# Reading an antibody interface on an actinomycete carrier domain

The starting design is an antibody Fv, made of heavy-chain (HC) and light-chain (LC) variable domains, set against a carrier domain-containing protein from Actinomycetes. Numbering runs sequentially along each chain.

Target: MDMVSVLKKALSEASEIPVESLQDDAALEQQGISSFQLVTAYVWLENELDISFQGDQMPYSTTVTIAELAKVVEEIRVGA

Starting design: VH: QVQLVQSGGGLVKPGGSLRLSCAASGFTLRDNFMSWIRQAPGKGLEWVSDIYGLEGRTEYADFVKGRLTISRDNVKNSMYLHMNSLRVEDTAVYYCARDDNGLDVWGQGTLVTVSA VL: EIVMTQSPGTLSLSPGETATLSCRASQMVTPYNLAWYQQRRGQAPRLLIYGASTRATDTPDRFRGSGSGTDFILTISRLEPEDFAVYYCQYPQIGSMTFGQGTKLEIK

Predicted starting complex, target first:
Amino acid sequence: MDMVSVLKKALSEASEIPVESLQDDAALEQQGISSFQLVTAYVWLENELDISFQGDQMPYSTTVTIAELAKVVEEIRVGA
Amino acid sequence: QVQLVQSGGGLVKPGGSLRLSCAASGFTLRDNFMSWIRQAPGKGLEWVSDIYGLEGRTEYADFVKGRLTISRDNVKNSMYLHMNSLRVEDTAVYYCARDDNGLDVWGQGTLVTVSA
Amino acid sequence: EIVMTQSPGTLSLSPGETATLSCRASQMVTPYNLAWYQQRRGQAPRLLIYGASTRATDTPDRFRGSGSGTDFILTISRLEPEDFAVYYCQYPQIGSMTFGQGTKLEIK
């Protein structure tokens, strides 16, 4: 499963926005996703991927896009 | 109206204890990332602790060393900073704040003075 | 651990001038987390900029954030009397929410 798809699932779980409604290239805040929902999605990802983001430079601001976030998460996962 | 109203604080001797309170209105505290920040007189801002998630996950600055504990009461829509084994260097104004793309809502601050 | 170092410590200017405040990270950081705060004397801080360059609600457009990598700048154009305050940058991470030491912007 590619990282964009995994992220969309995590964000959908945290926000209750359907996966098919999420846009790769729009900022999360433009899609109605709050910072809390973003952090909630990170917790879901930690469990799903059996990893920890503690100490990593995860995007905290909802000005990020899903495409950008996927690149950051994949870099962390590979570097682990 | 979104706001945070703080209470508690005051003068306490070294080794003493206090509980600071932070009541939220206009938003649900449980659904938000919440922090305590302190500022010693004439000094900068220093992060103390945060609490987030439905399960109440917590993080603490290293200088806390188990002496300060954050908690929340979702029924009262409030959070607390439980302060124990207080030292003179803990003298500061303590702020509670909501973190939503940065600390976007701040309480008015509560002064804690630790002095013999 | 990422340390944010602000410069200068104190900046003395007159109303109408432009202030440039620096915040330097101890290592490469993502701009998505960089925030700026203003604290007027006797008040709680307030959020000015998040995501390095996005103005928070009610932040006047004369405040502009920029930068990436290790170097971040807050520019305040056409200084108003109420802008003479202390400014903090912050690079929050889950489990570490540290601030820079502050820059005092004072009236000349």
């Amino acid at each position: 499963m590619d990282m964009v798809s995994v992220l969309k699932k995590a964000l959908s779980e945290a926000s209750e926005i359907p996966v098919e409604s999420l846009q790769d290239d729009a900022a999360l805040e433009q899609q109605g996703i709050s910072s809390f929902q973003l952090v909630t999605a990170y917790v879901w990802l930690e469990n799903e991927l059996d990893i920890s983001f503690q100490g990593d430079q995860m995007p905290y601001s909802t000005t990020v896009t899903i495409a950008e976030l996927a690149k950051v998460v994949e870099e962390i996962r590979v570097g682990a | 109206q979104v706001q945070l109203v703080q209470s508690g604080g005051g003068l306490v001797k070294p080794g003493g204890s206090l509980r600071l309170s932070c009541a939220a209105s206009g938003f649900t505290l449980r659904d938000n990332f919440m922090s305590w920040i302190r500022q010693a007189p004439g000094k900068g801002l220093e992060w103390v602790s945060d609490i987030y998630g439905l399960e109440g996950r917590t993080e603490y600055a290293d200088f806390v060393k188990g002496r300060l504990t954050i908690s929340r009461d979702n029924v009262k829509n409030s959070m607390y900073l439980h302060m124990n084994s207080l030292r003179v260097e803990d003298t500061a104004v303590y702020y509670c704040a909501r973190d939503d793309n940065g600390l976007d809502v701040w309480g008015q601050g509560t002064l804690v003075t630790v002095s013999a | 651990e990422i340390v944010m170092t602000q410069s200068p410590g104190t900046l003395s200017l007159s109303p109408g001038e432009t202030a440039t405040l620096s915040c330097r990270a101890s290592q490469m950081v993502t701009p998505y987390n960089l925030a700026w705060y203003q604290q007027r004397r006797g008040q709680a801080p307030r959020l000015l900029i998040y995501g390095a360059s996005t103005r928070a609600t009610d932040t006047p457009d004369r405040f502009r954030g920029s930068g990436s990598g290790t170097d971040f700048i807050l520019t305040i154009s056409r200084l108003e009397p109420e802008d003479f305050a202390v400014y903090y940058c912050q690079y929050p991470q889950i489990g570490s929410m540290t601030f820079g030491q502050g820059t005092k912007l004072e009236i000349k």

The LC lies along the target loop from Q57 to V64. LC Y32 hydrogen-bonds to target E68, LC N33 to the backbone of M58 and Y60, LC Y50 to E29, and LC Y91 to Q57. HC D100 and N101 bond to target S35, with N101 also reaching S61 and T62. HC Y52 rests on target V39, and HC R57 forms a salt bridge with E46.

All structures and outcomes here are computational predictions of the interface, not measurements.

## Step 1: HC Y to M at position 52; LC Y to M at 32 and N to F at 33

Should this variant be considered a downgrade from the starting design?

Result: Yes, a large predicted downgrade. No reliable pose emerges. Methionine and phenylalanine side chains cannot reproduce the hydrogen bonds of LC Y32 and N33, a plausible cause, though HC 52 changes too.

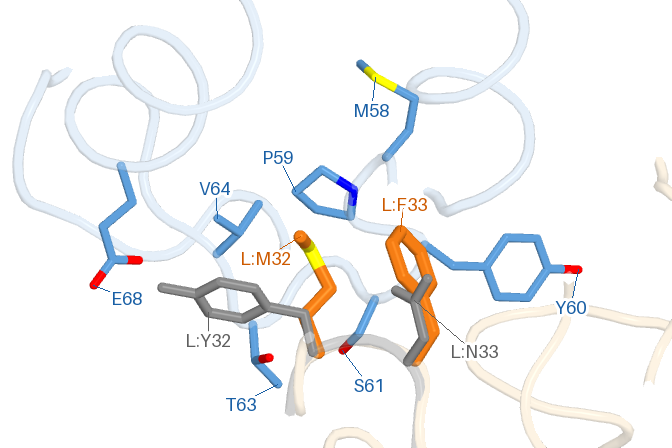
LC Y to M at 32 and N to F at 33, overlaid on the earlier pose near target M58, Y60 and E68, with old side chains gray, new ones orange and target residues blue. Throughout, dashed lines are the polar contacts of just the one model drawn; the discussion ignores those that don't recur across predictions.

## Step 2: HC E to S at position 59 and G to K at 102

Are these mutations tolerated without loss of predicted affinity?

Result: No, much is lost, and the pose becomes uncertain. Neither original residue has a firm target contact, so the contacts offer no explanation.

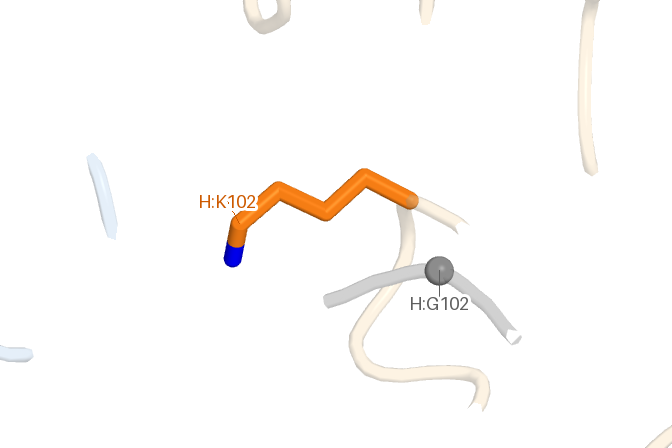
HC G to K at 102, with no target residue near enough to draw.

## Step 3: HC D to Y at position 31; LC Y to R at 91

Is the predicted effect on affinity positive, negative or null?

Result: Negative. The variant cannot be placed with confidence. HC D31 only grazes target F36, whereas LC Y91 both packs against and bonds to Q57, so losing that ring may matter more.

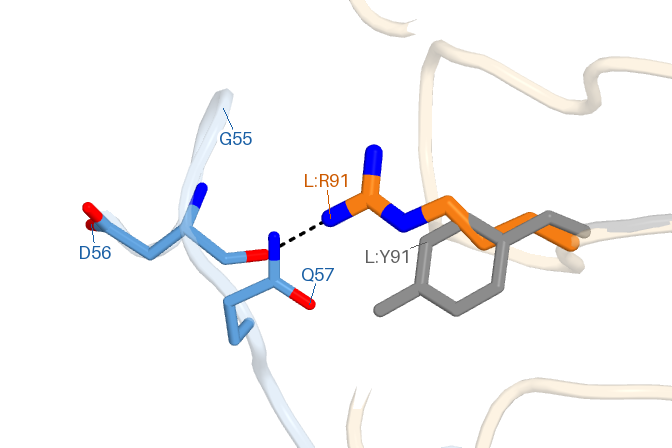
LC Y to R at 91, beside target G55, D56 and Q57.

## Step 4: HC D to L at position 99; LC G to L at 51

Which is predicted to bind more strongly, this variant or the best design so far?

Result: The best design so far; the variant has no dependable pose. HC D99 lies against target Y60, and LC G51 sits just off S61 and T63, where a larger residue may not fit.

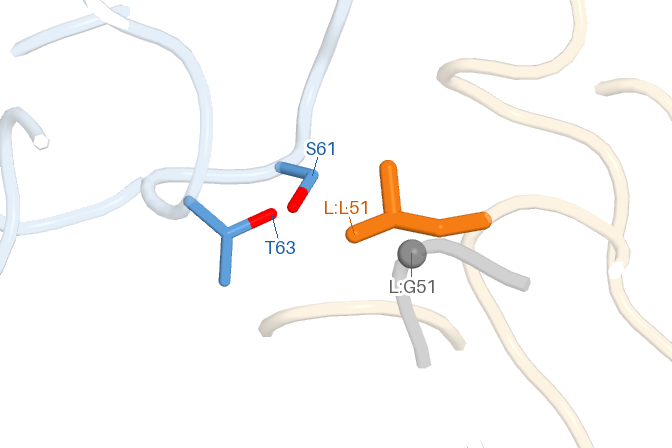
LC G to L at 51, beside target S61 and T63.

## Step 5: LC N to T at position 33, Y to L at 91 and P to A at 92

Does this variant count as a downgrade?

Result: Yes, a predicted downgrade, with its placement unresolved. All three original residues touch the target stretch from Q57 to Y60. Threonine is polar, but perhaps too short to reach the backbone as LC N33 does.

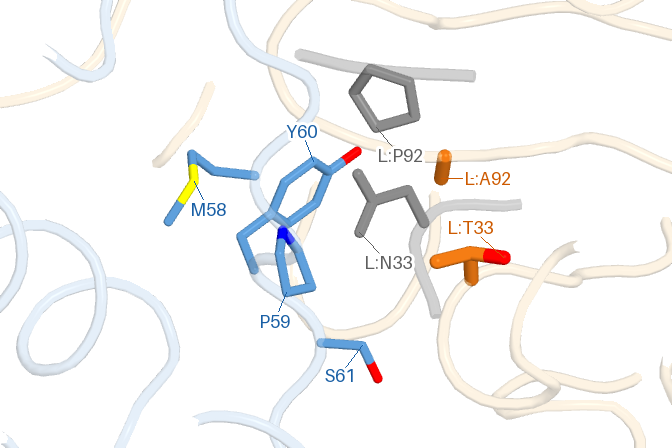
LC N to T at 33 and P to A at 92, near target M58 to S61.

## Step 6: LC P to R at position 92 and I to L at 94

Can the design take this pair without losing predicted affinity?

Result: Yes, and predicted affinity even improves greatly. LC R92 packs against target Y60, as proline did, and LC L94 settles onto V39, which isoleucine only brushed. LC Y32 gains a backbone hydrogen bond with target S61, while a few packing contacts elsewhere fade.

Arginine's long, flat-ended side chain can suit an aromatic ring, and leucine may fit the hydrophobic patch better, but their contributions cannot be separated. Both are carried forward.

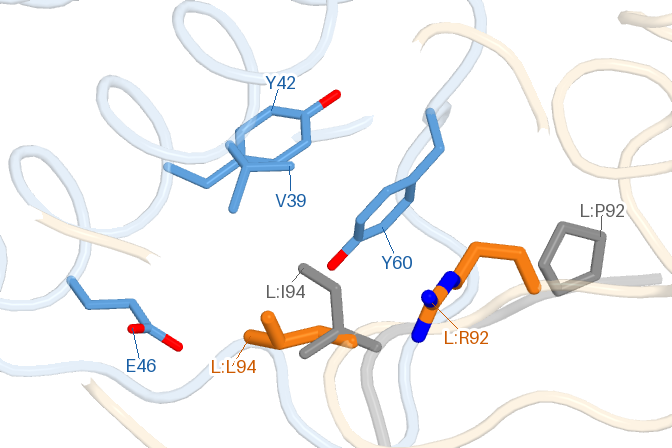
LC P to R at 92 and I to L at 94, near target V39, Y42 and Y60.

## Step 7: HC N to G at position 101; LC L to Y at 94

Do these mutations raise predicted affinity, lower it or leave it alone?

Result: They lower it sharply. LC Y94 leaves target V39 for Y42, F53 and E46, hydrogen-bonding to the last. HC G101 keeps the backbone bond to target S35 but loses asparagine's bonds to T62. The new contacts may not make up for that anchor.

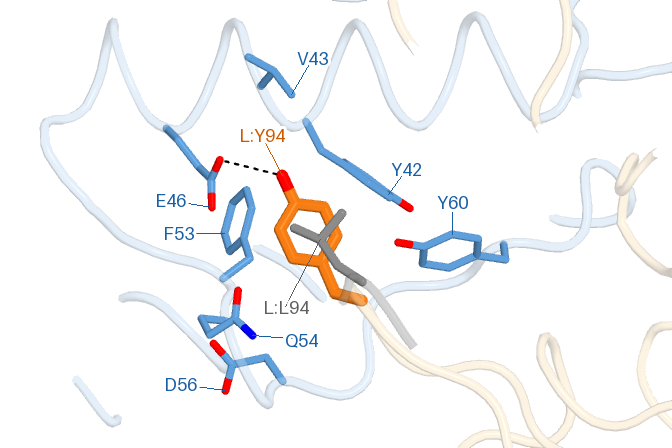
LC L to Y at 94, near target Y42, E46 and F53.

## Step 8: HC Y to D at position 52; LC Q to G at 93

How does this variant rank against the best design so far?

Result: The variant is predicted to bind more strongly. HC 52 gives up target V39 and only skims F36, while LC 93 loses its faint contacts. The gains lie elsewhere: HC F33 packs on target F36, HC D99 makes a backbone bond to Y60, and LC Y50 packs on E29, although LC Y91 loses its bond to Q57.

Smaller side chains may let the neighbors settle closer. Both mutations are kept.

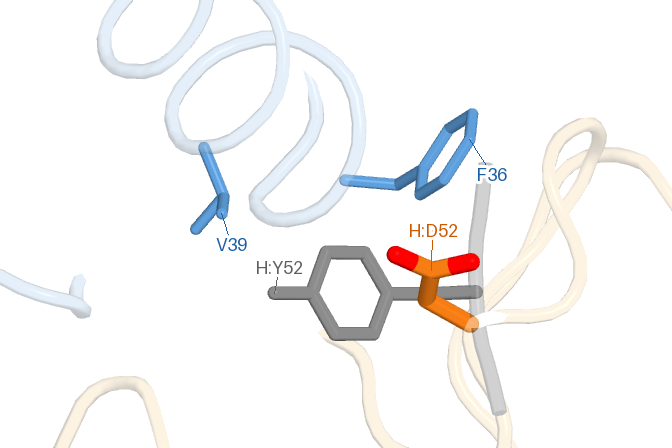
HC Y to D at 52, near target F36 and V39.

## Step 9: HC R to W at position 57; LC Y to H at 50

Should we regard this variant as a downgrade?

Result: Yes, a large one in the prediction. HC R57 by now only brushes target V43, and tryptophan finds no lasting contact. LC H50 loses tyrosine's hydrogen bond to target E29 and its packing on E29 and T63, probably for lack of reach. HC N101 picks up E29, but bonds to target S35 and S61 disappear elsewhere.

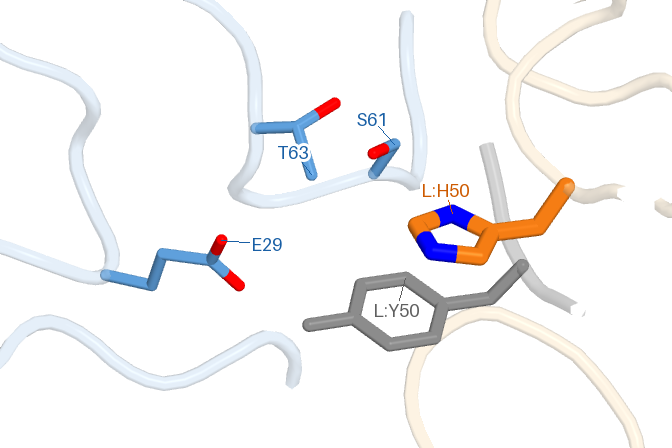
LC Y to H at 50, near target E29, S61 and T63.

## Step 10: HC G to T at position 53 and R to N at 57; LC P to K at 31

Are these mutations tolerated, as far as predicted affinity goes?

Result: Yes, and it even improves. None of the new residues holds a steady target contact, so the benefit seems indirect. HC D31 and D52 now pack on target F36, and LC L94 trades V39 for a backbone bond with G55. Altered loop shapes could account for this. All three are carried forward.

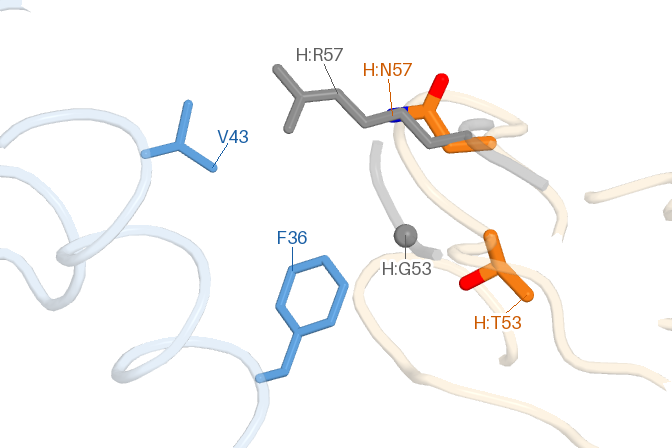
HC G to T at 53 and R to N at 57, near target F36 and V43.

## Step 11: HC D to E at position 31 and D to T at 99

Is the computed effect on affinity positive, negative or null?

Result: Negative. HC E31 still packs on target F36, but HC T99 loses aspartate's packing and hydrogen bonds with Y60. Backbone bonds to target S35 and S61 also go, suggesting that D99 helps position its surroundings.

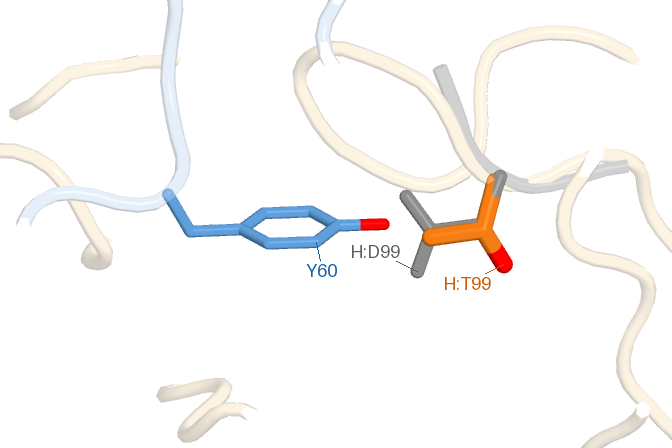
HC D to T at 99, beside target Y60.

## Step 12: HC D to S at position 52 and G to K at 102

Which should bind more strongly, the variant or the best design so far?

Result: The best design so far, by a wide predicted margin. HC K102 bonds to target S61 and T63, but the pose shifts. HC 31 and 52 leave target F36, and HC D99 and D100 lose bonds to Y60 and S35. Lysine here also accompanies the loss in step 2, so it may disrupt the fit, though it is never tested alone.

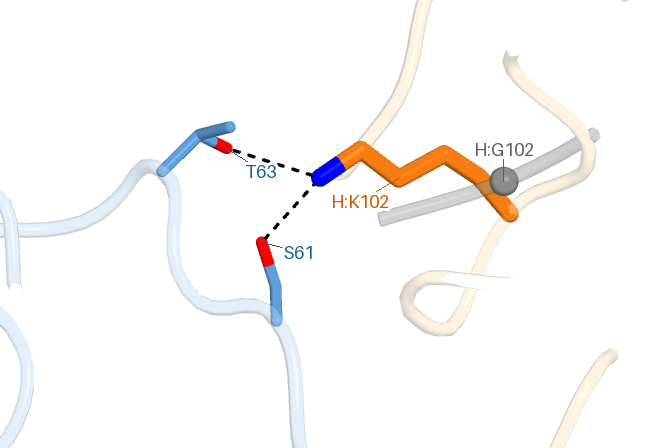
HC G to K at 102, near target S61 and T63, with the old binder overlaid on the new pose.

## Step 13: HC T to I at position 53, L to G at 54 and D to H at 100

Is this variant a downgrade?

Result: Yes, a predicted downgrade. HC 53 stays out of contact, while G54 gives up leucine's packing on target F36. HC H100 loses the bond to the S35 backbone, probably because aspartate is the better acceptor for a backbone NH.

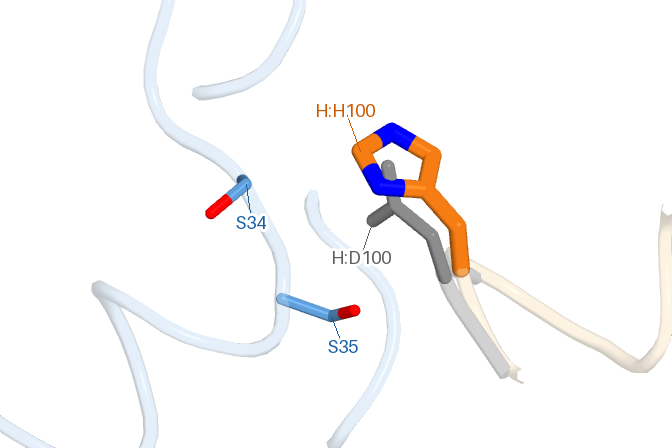
HC D to H at 100, beside target S34 and S35.

## Step 14: LC Y to F at position 32, G to Q at 51 and T to N at 54

Does predicted affinity survive these mutations?

Result: No, it falls steeply, and no trustworthy pose is found. LC F32 lacks the hydroxyl that bonds to target E68. LC Q51 adds bulk near S61 and T63, and LC N54 replaces a threonine packed against T63. Any of these could contribute.

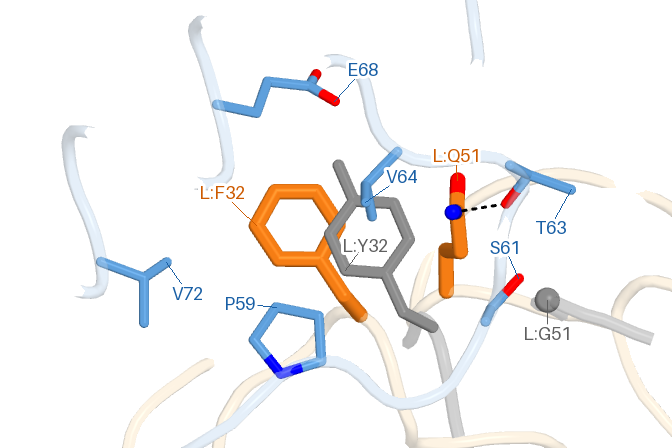
LC Y to F at 32 and G to Q at 51, near target S61, T63 and E68.

## Step 15: HC D to Y at position 31; LC Y to D at 32

Is the modelled effect on affinity positive, negative or null?

Result: Strongly negative. HC Y31 stays on target F36. LC D32 keeps P59 and the backbone bonds to S61, and bonds to T63, but loses packing on T63 and V64 and the bond to E68. A short acid seems a poor substitute for a ring that reaches a glutamate. LC L94 also leaves target G55.

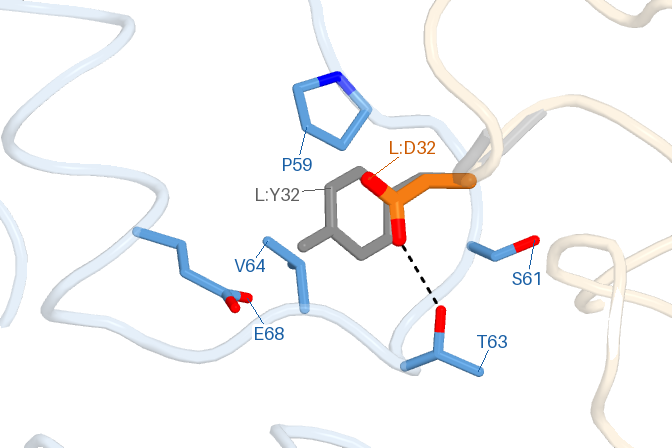
LC Y to D at 32, near target P59, T63, V64 and E68.

## Step 16: LC Y to R at position 32 and N to D at 33

Which ranks higher in predicted binding, this variant or the best design so far?

Result: The best design so far, by a long way; the variant's pose is unreliable. Arginine could in principle pair with target E68, but lacks tyrosine's ring. Aspartate loses asparagine's ability to donate hydrogen bonds, which the backbone of target M58 and Y60 probably requires.

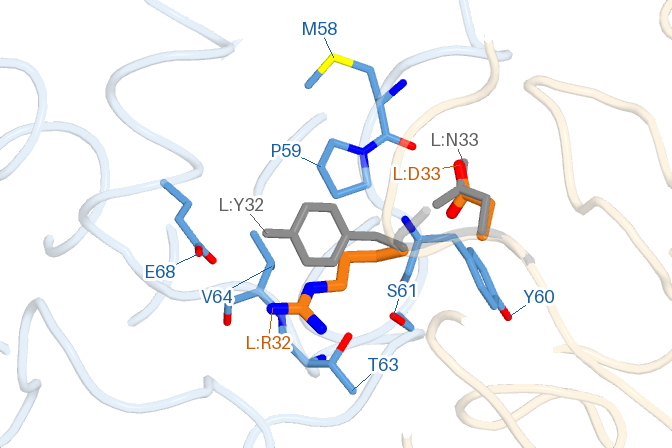
LC Y to R at 32 and N to D at 33, overlaid on the earlier pose near target M58, Y60 and E68.

## Step 17: HC N to L at position 32 and D to I at 100

Would this variant be a downgrade?

Result: Yes, it is predicted to be. HC 32 only grazes target F36 either way. HC I100, like histidine earlier, loses the bond to the S35 backbone. New contacts from HC N101 to target E29 and LC L94 to Y60 apparently do not compensate.

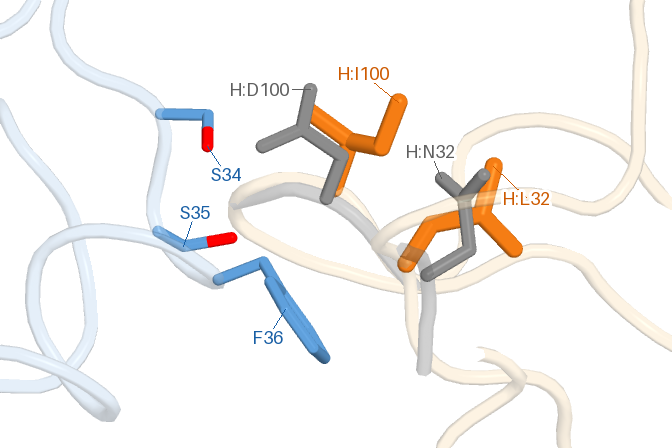
HC N to L at 32 and D to I at 100, near target S34, S35 and F36.

## Step 18: HC L to M at position 54 and D to V at 99; LC L to F at 94

Are these mutations tolerated without loss of predicted affinity?

Result: No, it drops. HC M54 stays on target F36, but HC V99 loses Y60, as threonine did. LC F94 moves to target Q54, abandoning leucine's contacts with Y42, G55 and M58. Together with step 7, this hints that an aromatic ring fits poorly there.

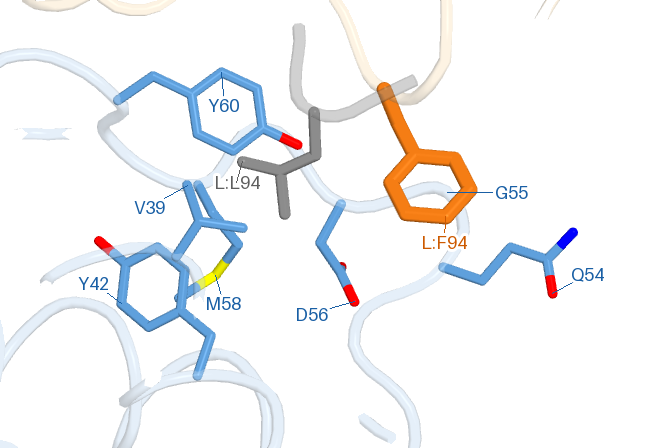
LC L to F at 94, near target Y42, Q54, G55 and M58.

## The final design

The best design overall comes from step 10 and carries the mutations of steps 6, 8 and 10. It is predicted to bind far better than the start, with a confidently modelled interface.

Final design: VH: QVQLVQSGGGLVKPGGSLRLSCAASGFTLRDNFMSWIRQAPGKGLEWVSDIDTLEGNTEYADFVKGRLTISRDNVKNSMYLHMNSLRVEDTAVYYCARDDNGLDVWGQGTLVTVSA VL: EIVMTQSPGTLSLSPGETATLSCRASQMVTKYNLAWYQQRRGQAPRLLIYGASTRATDTPDRFRGSGSGTDFILTISRLEPEDFAVYYCQYRGLGSMTFGQGTKLEIK

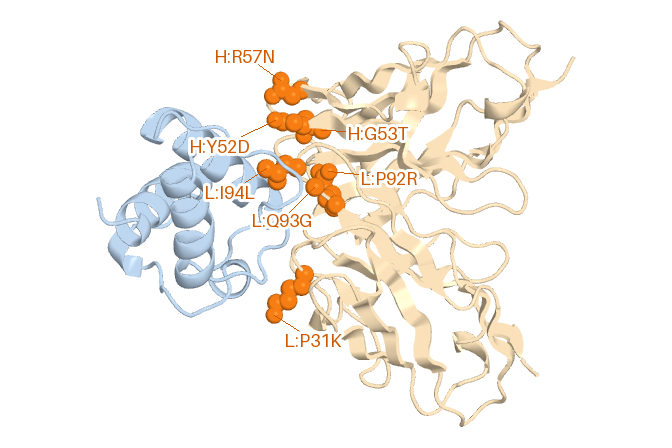
The final complex, with the target pale blue, the binder pale orange and side chains that differ from the start as orange spheres.

## What this target wants from a binder

Every step changes several residues, so preferences at single positions are inferences.

Along the target loop from G55 to V64, the predictions favor packing combined with hydrogen bonds. LC Y32 covers target P59, T63 and V64 and reaches E68, while the amide of LC N33 meets the backbone. HC D99 and LC R92 engage target Y60, and HC N101 bonds to T62. Tyrosines at LC 50 and 91 serve target E29 and D56, and leucine at LC 94 fits against Y42, G55 and M58.

On the helix bearing S35 and F36, they favor an acceptor, HC D100, for the S35 backbone, and HC D31, F33, D52 and L54 gathered around F36.

They disfavor replacing LC Y32 or N33, trading away the polar side chains of HC 99 to 101, adding bulk at LC 51 or lysine at HC 102, and putting an aromatic ring at LC 94. A new hydrogen bond is of doubtful value when it comes at the expense of this network.